The target is a pyridoxamine 5'-phosphate oxidase N-terminal domain-containing protein from the Microgenomates group. Its binding site is a mostly helical surface where nonpolar side chains lie among lysines. The binder was a 63-residue minibinder.

Target sequence: MDLKKLIKDYLKETNLMQIATAKGNKPWIASVWFAYDSAFNLYFISRFNRRHSLEIAKNPHVAGAIVKPHKTLGDKTRGLQFEGECHEVKGVELVKAFAIFAKRFPTVTKFILSPKDIVEGVTDHHFYKVVPSQIVLFDEVNFPDQSRRELNL

Starting binder sequence: MKKPNYSLEEIAKSALEVFDDDDDDDDEVVEIILQFFRLLNGSPITLEEVRREYNYLKYIRRQ

This is the structural model for those sequences.
């Protein structure tokens, strides 16, 4: 059972993540829709003037979690945690970020946000990329005895 | 500061890293490449030029 495959499967099953940012020792958390690539980078769109976006611009260190709802305490659970660096996507890297996000969320890119809006910055919505340094899988289904598994990147 | 021009090849390769051609609509991908080329470079390009590069890159990837 391959840890990278199990993490990729969980990313495929989920669409929202909580991303944690900080200003000094004061933490913040926001919920964002995400897409991902084969290297486990995470992509999201946010308004540049939101608190988490402003904090990322000053401090790229982030953490986060991706957890599907569970019905009750005691259920076998799965979830992801991660840490890494987050940067706004600019220049030619916007092509890949747009493509990844559009492939996962075609309605948003077709009806809400055009390439022109993204590249020219005429919208307040910007692309962000998280490059994780560690992803932790918690998986009581596949690993009942040692459910916490670490992937260092 | 003025950003350097980005080649058609560079932009098309970036898109094709994501749109591997099983279920992807060729016309939609070509349009994405066209739009980013025009916007990032501030210069004209024809649909025909983009489609030619797109088709070439897909052909060499299959070899």
């Amino acid at each position: 059972m391959d840890l990278k495959k199990l993490i990729k499967d969980y990313l495929k099953e989920t669409n929202l993540m909580q991303i944690a940012t900080a200003k000094g020792n004061k933490p913040w958390i926001a919920s964002v829709w995400f897409a991902y690539d084969s290297a486990f980078n995470l992509y999201f769109i946010s308004r540049f003037n939101r608190r988490h976006s402003l904090e990322i611009a000053k401090n790229p260190h982030v953490a986060g979690a991706i957890v599907k709802p569970h019905k009750t305490l005691g259920d076998k659970t799965r979830g992801l945690q991660f840490e890494g660096e987050c940067h706004e996507v600019k220049g030619v890297e916007l092509v890949k970020a747009f493509a990844i996000f559009a492939k996962r969320f075609p309605t948003v890119t077709k009806f809400i946000l055009s390439p022109k809006d993204i590249v020219e910055g005429v919208t307040d919505h910007h692309f962000y990329k998280v490059v994780p340094s560690q992803i932790v899988l918690f998986d009581e289904v596949n690993f009942p005895d040692q459910s916490r598994r670490e992937l260092n990147l | 500061m003025k950003k350097p021009n980005y080649s058609l090849e560079e932009i098309a390769k970036s898109a094709l890293e994501v749109f591997d051609d099983d279920d992807d609509d060729d016309d939609e991908v070509v349009e994405i490449i066209l739009q980013f080329f025009r916007l990032l470079n501030g210069s004209p390009i024809t649909l025909e030029e983009v489609r030619r590069e797109y088709n070439y890159l897909k052909y060499i990837r299959r070899q």

All structures were models, and every effect on binding was predicted by evaluating the modelled interface, not measured.

At the start, the binder's first helix lay along target V92, V95, A99 and I100, while its second met L94, V95, F98, P115 and V119. Acidic binder residues formed salt bridges with target K96, K103 and K110. Each design below was made from the best one so far, called the parent, and compared with it. Edits always refer to the binder.

F36→Y reduced predicted binding. In the parent, this phenylalanine in the second helix packed against target L94, V95, F98, P115 and V119. With tyrosine, no reliable complex could be modelled. The added hydroxyl needs both room and a hydrogen-bond partner, and this nonpolar patch may have offered neither.

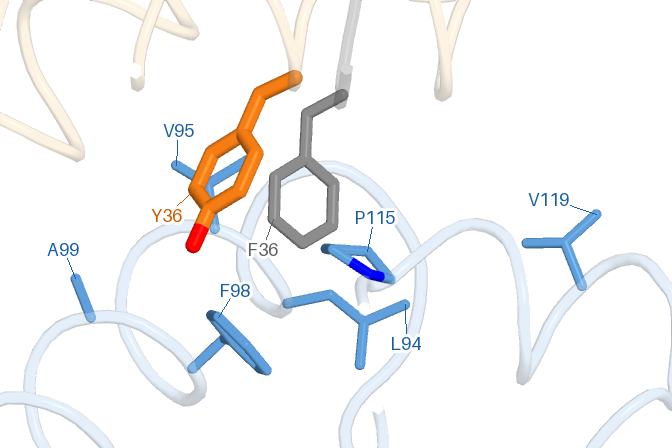
F36→Y beside target L94, V95, F98, P115 and V119, with the old side chain in gray, the new one in orange and the target's residues in blue. In every panel, a dashed line is a polar contact in that particular model; the text follows the consensus of the predictions, so the two can differ.

I45→V left predicted binding essentially unchanged. Neither side chain at this binder loop position made lasting contact with the target, so the loss of a methyl group probably went unfelt at the interface. The parent was kept.

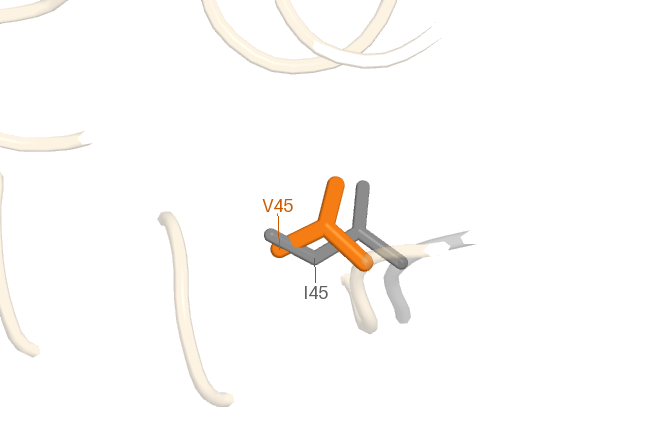
I45→V, with no target residue near enough to draw.

F36→K was computed to be unfavorable. The aromatic ring that had rested on target V95, F98 and their neighbors gave way to a flexible, charged chain, and the binder's placement became uncertain. Burying a charge among hydrocarbon groups is costly, which probably compounded the loss of the ring.

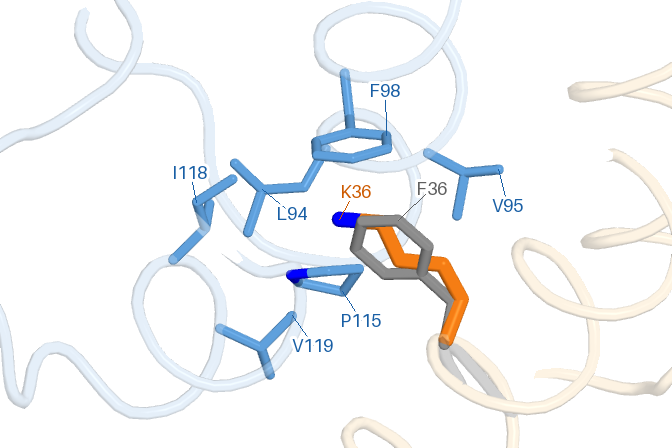
F36→K laid onto the parent's pose, near target L94, V95, F98, P115, I118 and V119.

Y6→F/I11→L/E17→D/F36→Y scored below the parent. Binder Y6 had touched target G91 and V92, I11 had packed against V95, and E17 had paired with K96. The variant gave no dependable pose in which to follow these contacts. Since F36→Y was unfavorable alone, it may have been enough to cause the decline, and the other edits could not be judged.

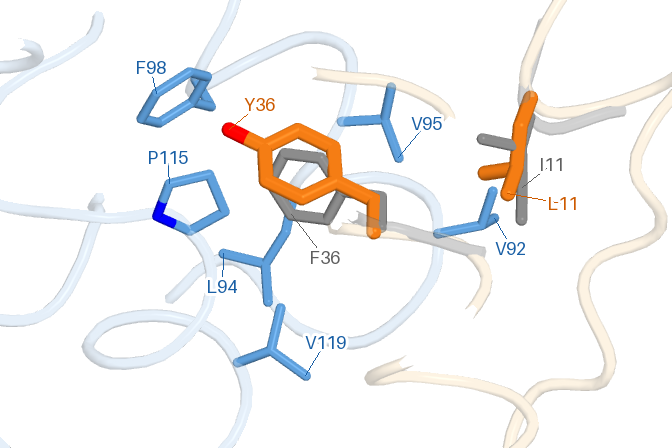
F36→Y and I11→L laid onto the parent's pose, near target V92, L94, V95, F98, P115 and V119.

F19→Y/F36→R/L39→F made a poorer predicted binder. In the parent, F19 reached from a loop to target A99 and K103, and L39 lay against P115, K116, V119 and E120. The new complex could not be modelled with confidence. Arginine, like lysine, would bring a charge to the nonpolar patch around binder position 36, a plausible cause that was not separated from the accompanying edits.

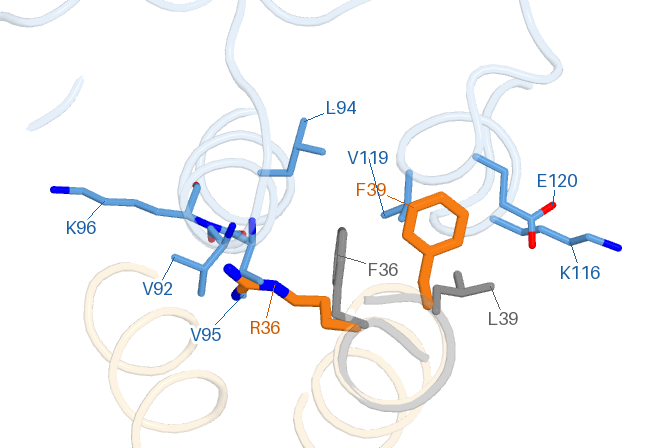
F36→R and L39→F laid onto the parent's pose, near target V92, L94, V95, K96, K116, V119 and E120.

L40→F improved predicted binding. The leucine, in the second helix, had touched target G91 and V119, whereas the phenylalanine kept steady contact only with V119. Other contacts shifted too. Binder S14 gained packing against target V92 and hydrogen bonds to the backbone of V92 and K96, while binder V18 lost its backbone hydrogen bond to K103, E28 its salt bridge to K110, and F36 its contact with L94. The larger ring may have seated the helices differently, although the contacts alone do not explain the gain. This design became the parent.

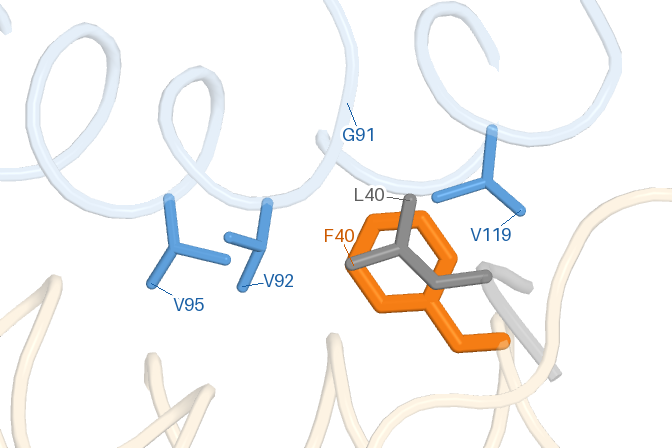
L40→F beside target G91, V92, V95 and V119.

S43→R was predicted to be harmless but brought no clear gain. Neither the serine nor the much longer arginine engaged the target steadily from this loop, and the edit was not kept.

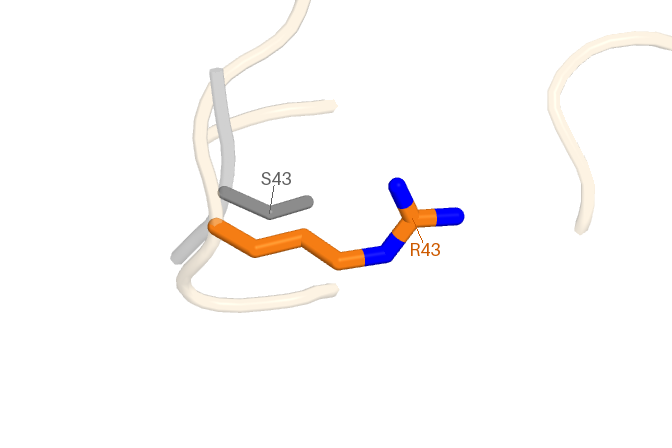
S43→R, with no target residue close enough to show.

S14→Q/F19→W/F36→Y/F40→M scored far below the parent. It replaced the serine bonded to the target backbone and the phenylalanines resting on target K103, the patch around F98, and V119. No trustworthy pose emerged. The tyrosine at binder position 36 was again a suspect, but the loss could not be divided among the edits.

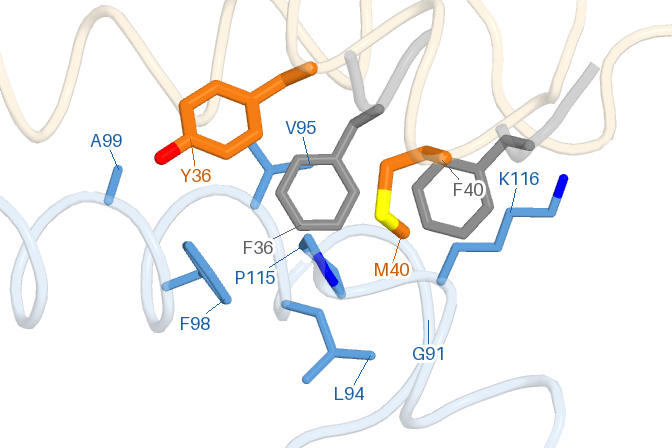
F36→Y and F40→M near target G91, L94, V95, F98, A99, P115 and K116.

S14→Q on its own was computed to be favorable. The serine in the first helix had packed against target V92 and V95 as well as bonding to the backbone. Glutamine gave up those hydrogen bonds but lay across V92, E93, V95 and K96. Its longer chain probably covered more surface, with an amide tip suited to the charged surroundings. The edit was carried forward, showing how a useful change can be masked in an unfavorable combination.

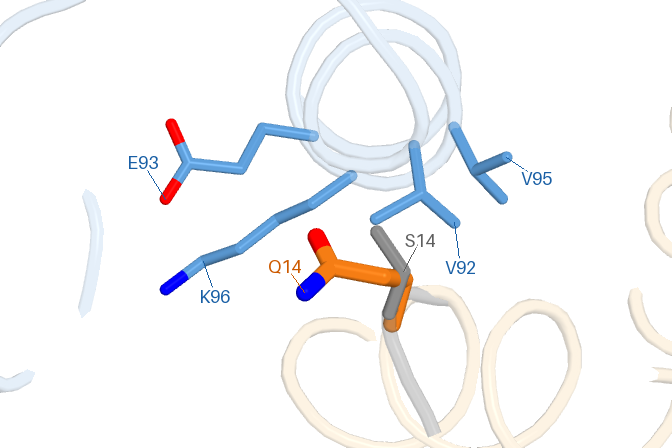
S14→Q beside target V92, E93, V95 and K96.

Y6→H/E17→D/F40→L greatly reduced predicted binding. Histidine kept contact with target V92 but not G91, and aspartate preserved the salt bridge to K96. In this parent F40 had reached V92, V95 and V119, while leucine touched only G91 and V119. Elsewhere, binder Q14 lost V92 and I32 lost A99, though E10 gained V92 and F36 regained L94. Thinner packing around the target's valines is a likely explanation, consistent with the earlier benefit of L40→F, but the other two edits may have contributed.

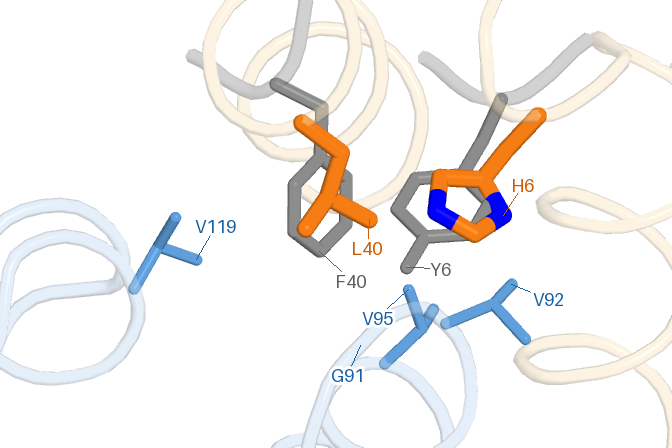
F40→L and Y6→H near target G91, V92, V95 and V119.

D24→E scored about level with the parent. The loop aspartate had formed a salt bridge with target K103, which glutamate did not maintain. Binder D23 took over the pairing, and F19 lost contact with target A99. Having several acidic residues in a row probably let the loop compensate. The parent stayed as it was.

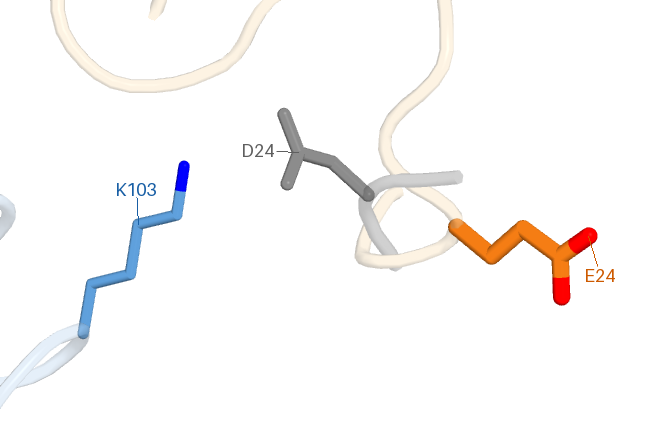
D24→E beside target K103.

R38→E made no clear difference to predicted binding. Although it sat in the second helix, neither residue held a contact with the target, which may be why reversing the charge mattered so little. Binder I32 lost its contact with target A99 without evident cost, and the edit was set aside.

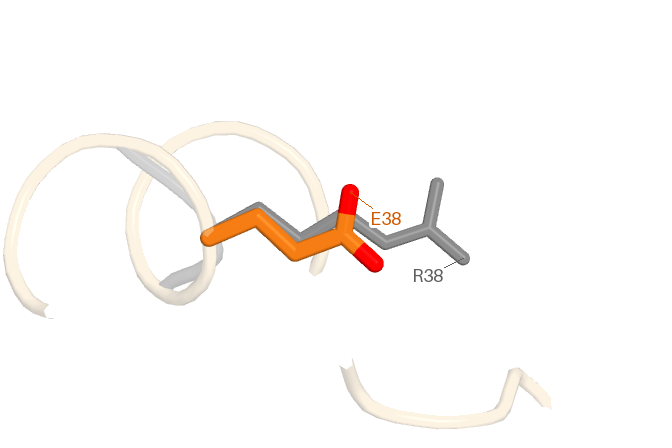
R38→E, with no target residue within drawing range.

E10→Q/L16→G/Y56→R gave a better predicted binder. Position 10, in the first helix, only grazed target V92 as either glutamate or glutamine. Position 16 in the same helix and position 56 in the third had no persistent target contact before or after. The contacts therefore do not account for the gain, and no single edit can be credited. All three passed into the new parent.

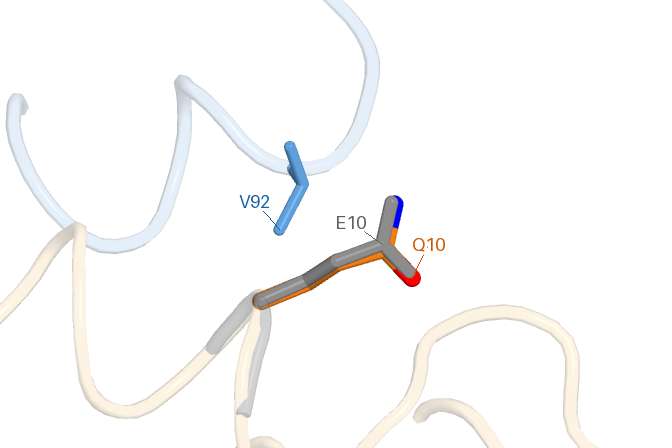
E10→Q beside target V92.

Q14→S/D24→E/F36→Y was predicted to be very harmful. It removed the glutamine lying across target V92, E93, V95 and K96, lengthened the acid paired with K103, and added a hydroxyl to the ring against F98. The binder's position could no longer be assigned reliably. Given the single edits seen earlier, positions 14 and 36 were likelier causes than position 24.

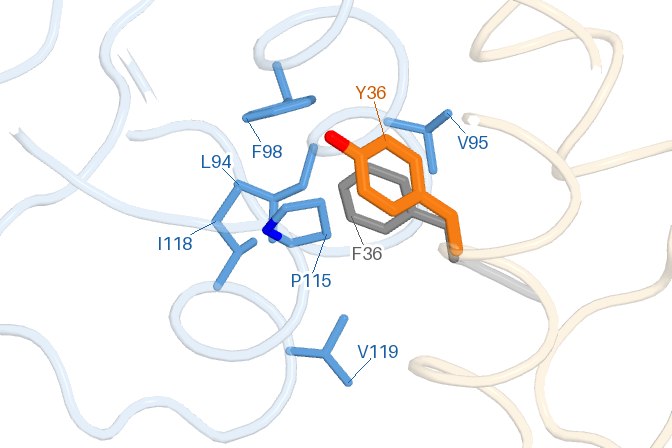
F36→Y laid onto the parent's pose, near target L94, V95, F98, P115, I118 and V119.

K3→R/E17→Q/D26→V/L39→A scored above the parent. Binder positions 3 and 26 made no steady target contact in either form. Q17 replaced the salt bridge to target K96 with a hydrogen bond and packing. A39 kept the leucine's contact with V119 but let go of P115 and K116. Meanwhile binder Q35 gained contact with target P115, F36 with L94, and F40 with G91. The small alanine may have let the second helix settle closer, though its effect was not isolated. All four edits were carried forward.

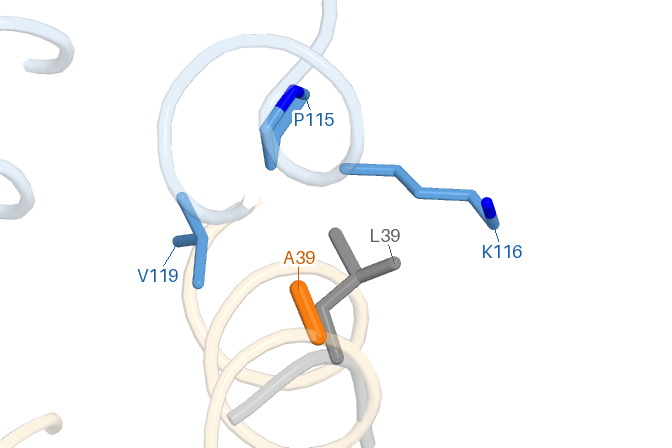
L39→A beside target P115, K116 and V119.

With K58→R, predicted binding was about the same. This exchange in the third helix conserved the positive charge, and neither side chain stayed in touch with the target. The parent was retained.

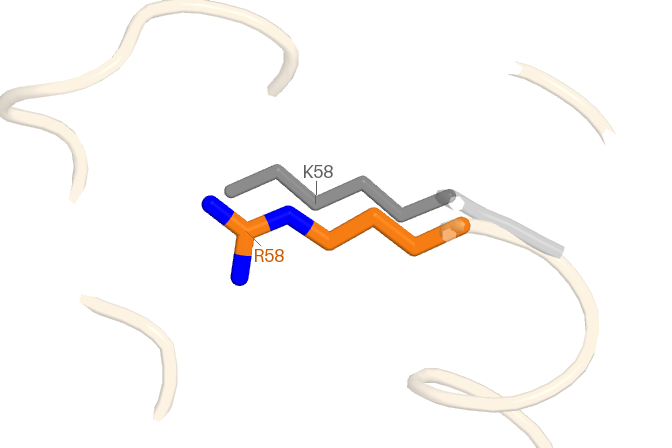
K58→R, with no target residue near enough to appear.

A15→R was computed to be strongly unfavorable. The alanine in the first helix had only brushed target V95, yet with arginine no convincing complex was found. A long, charged side chain probably could not fit so near this nonpolar surface. A residue that makes little contact may still matter by being small.

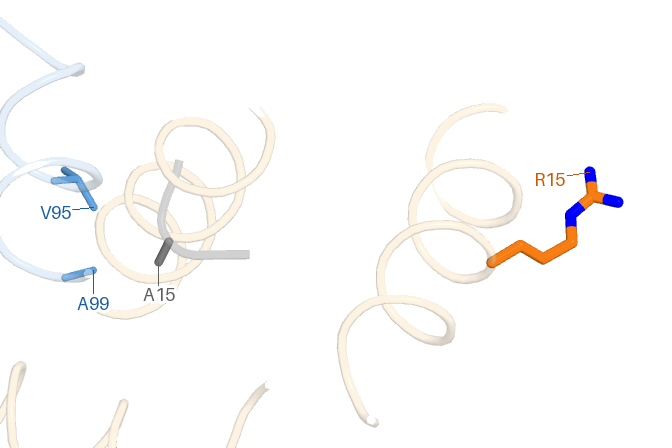
A15→R laid onto the parent's pose, near target V95 and A99.

The best design overall carried K3→R/E10→Q/S14→Q/L16→G/E17→Q/D26→V/L39→A/L40→F/Y56→R. It was a far better predicted binder than the start, and its interface was modelled with confidence.

Final binder sequence: MKRPNYSLEQIAKQAGQVFDDDDDDVDEVVEIILQFFRAFNGSPITLEEVRREYNRLKYIRRQ

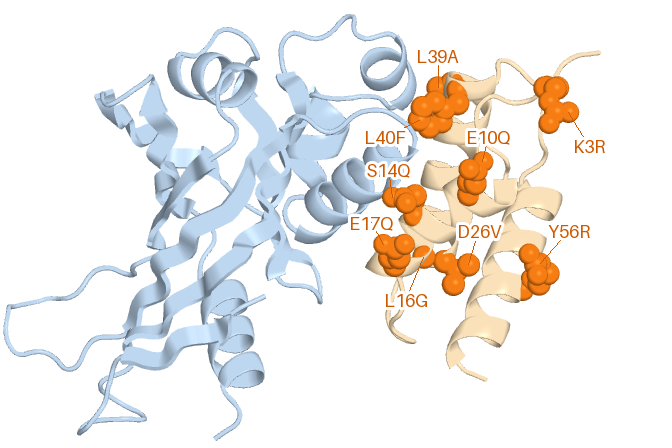
The final complex, with the target in pale blue, the binder in pale orange and side chains that differ from the start as orange spheres.

Against this target, the predictions favor a nonpolar center built on two binder phenylalanines: F36 against target L94, V95, F98, P115 and V119, and F40 against G91, V92, V95 and V119. Binder Y6, I11, V18, F19 and I32 extend the packing, though none was varied alone. At position 14, glutamine is preferred to serine for spanning target V92, E93, V95 and K96. Alanine appears to suit position 15, and it served at position 39 as part of a favorable combination.

Around that center, the best model gives the target's lysines polar partners, with binder Q17 at K96, D24 at K103 and E28 at K110, although individual salt bridges appeared dispensable. The predictions argue against a hydroxyl or a positive charge at binder position 36, a long, charged side chain at position 15, and a return to the smaller serine at 14 or leucine at 40.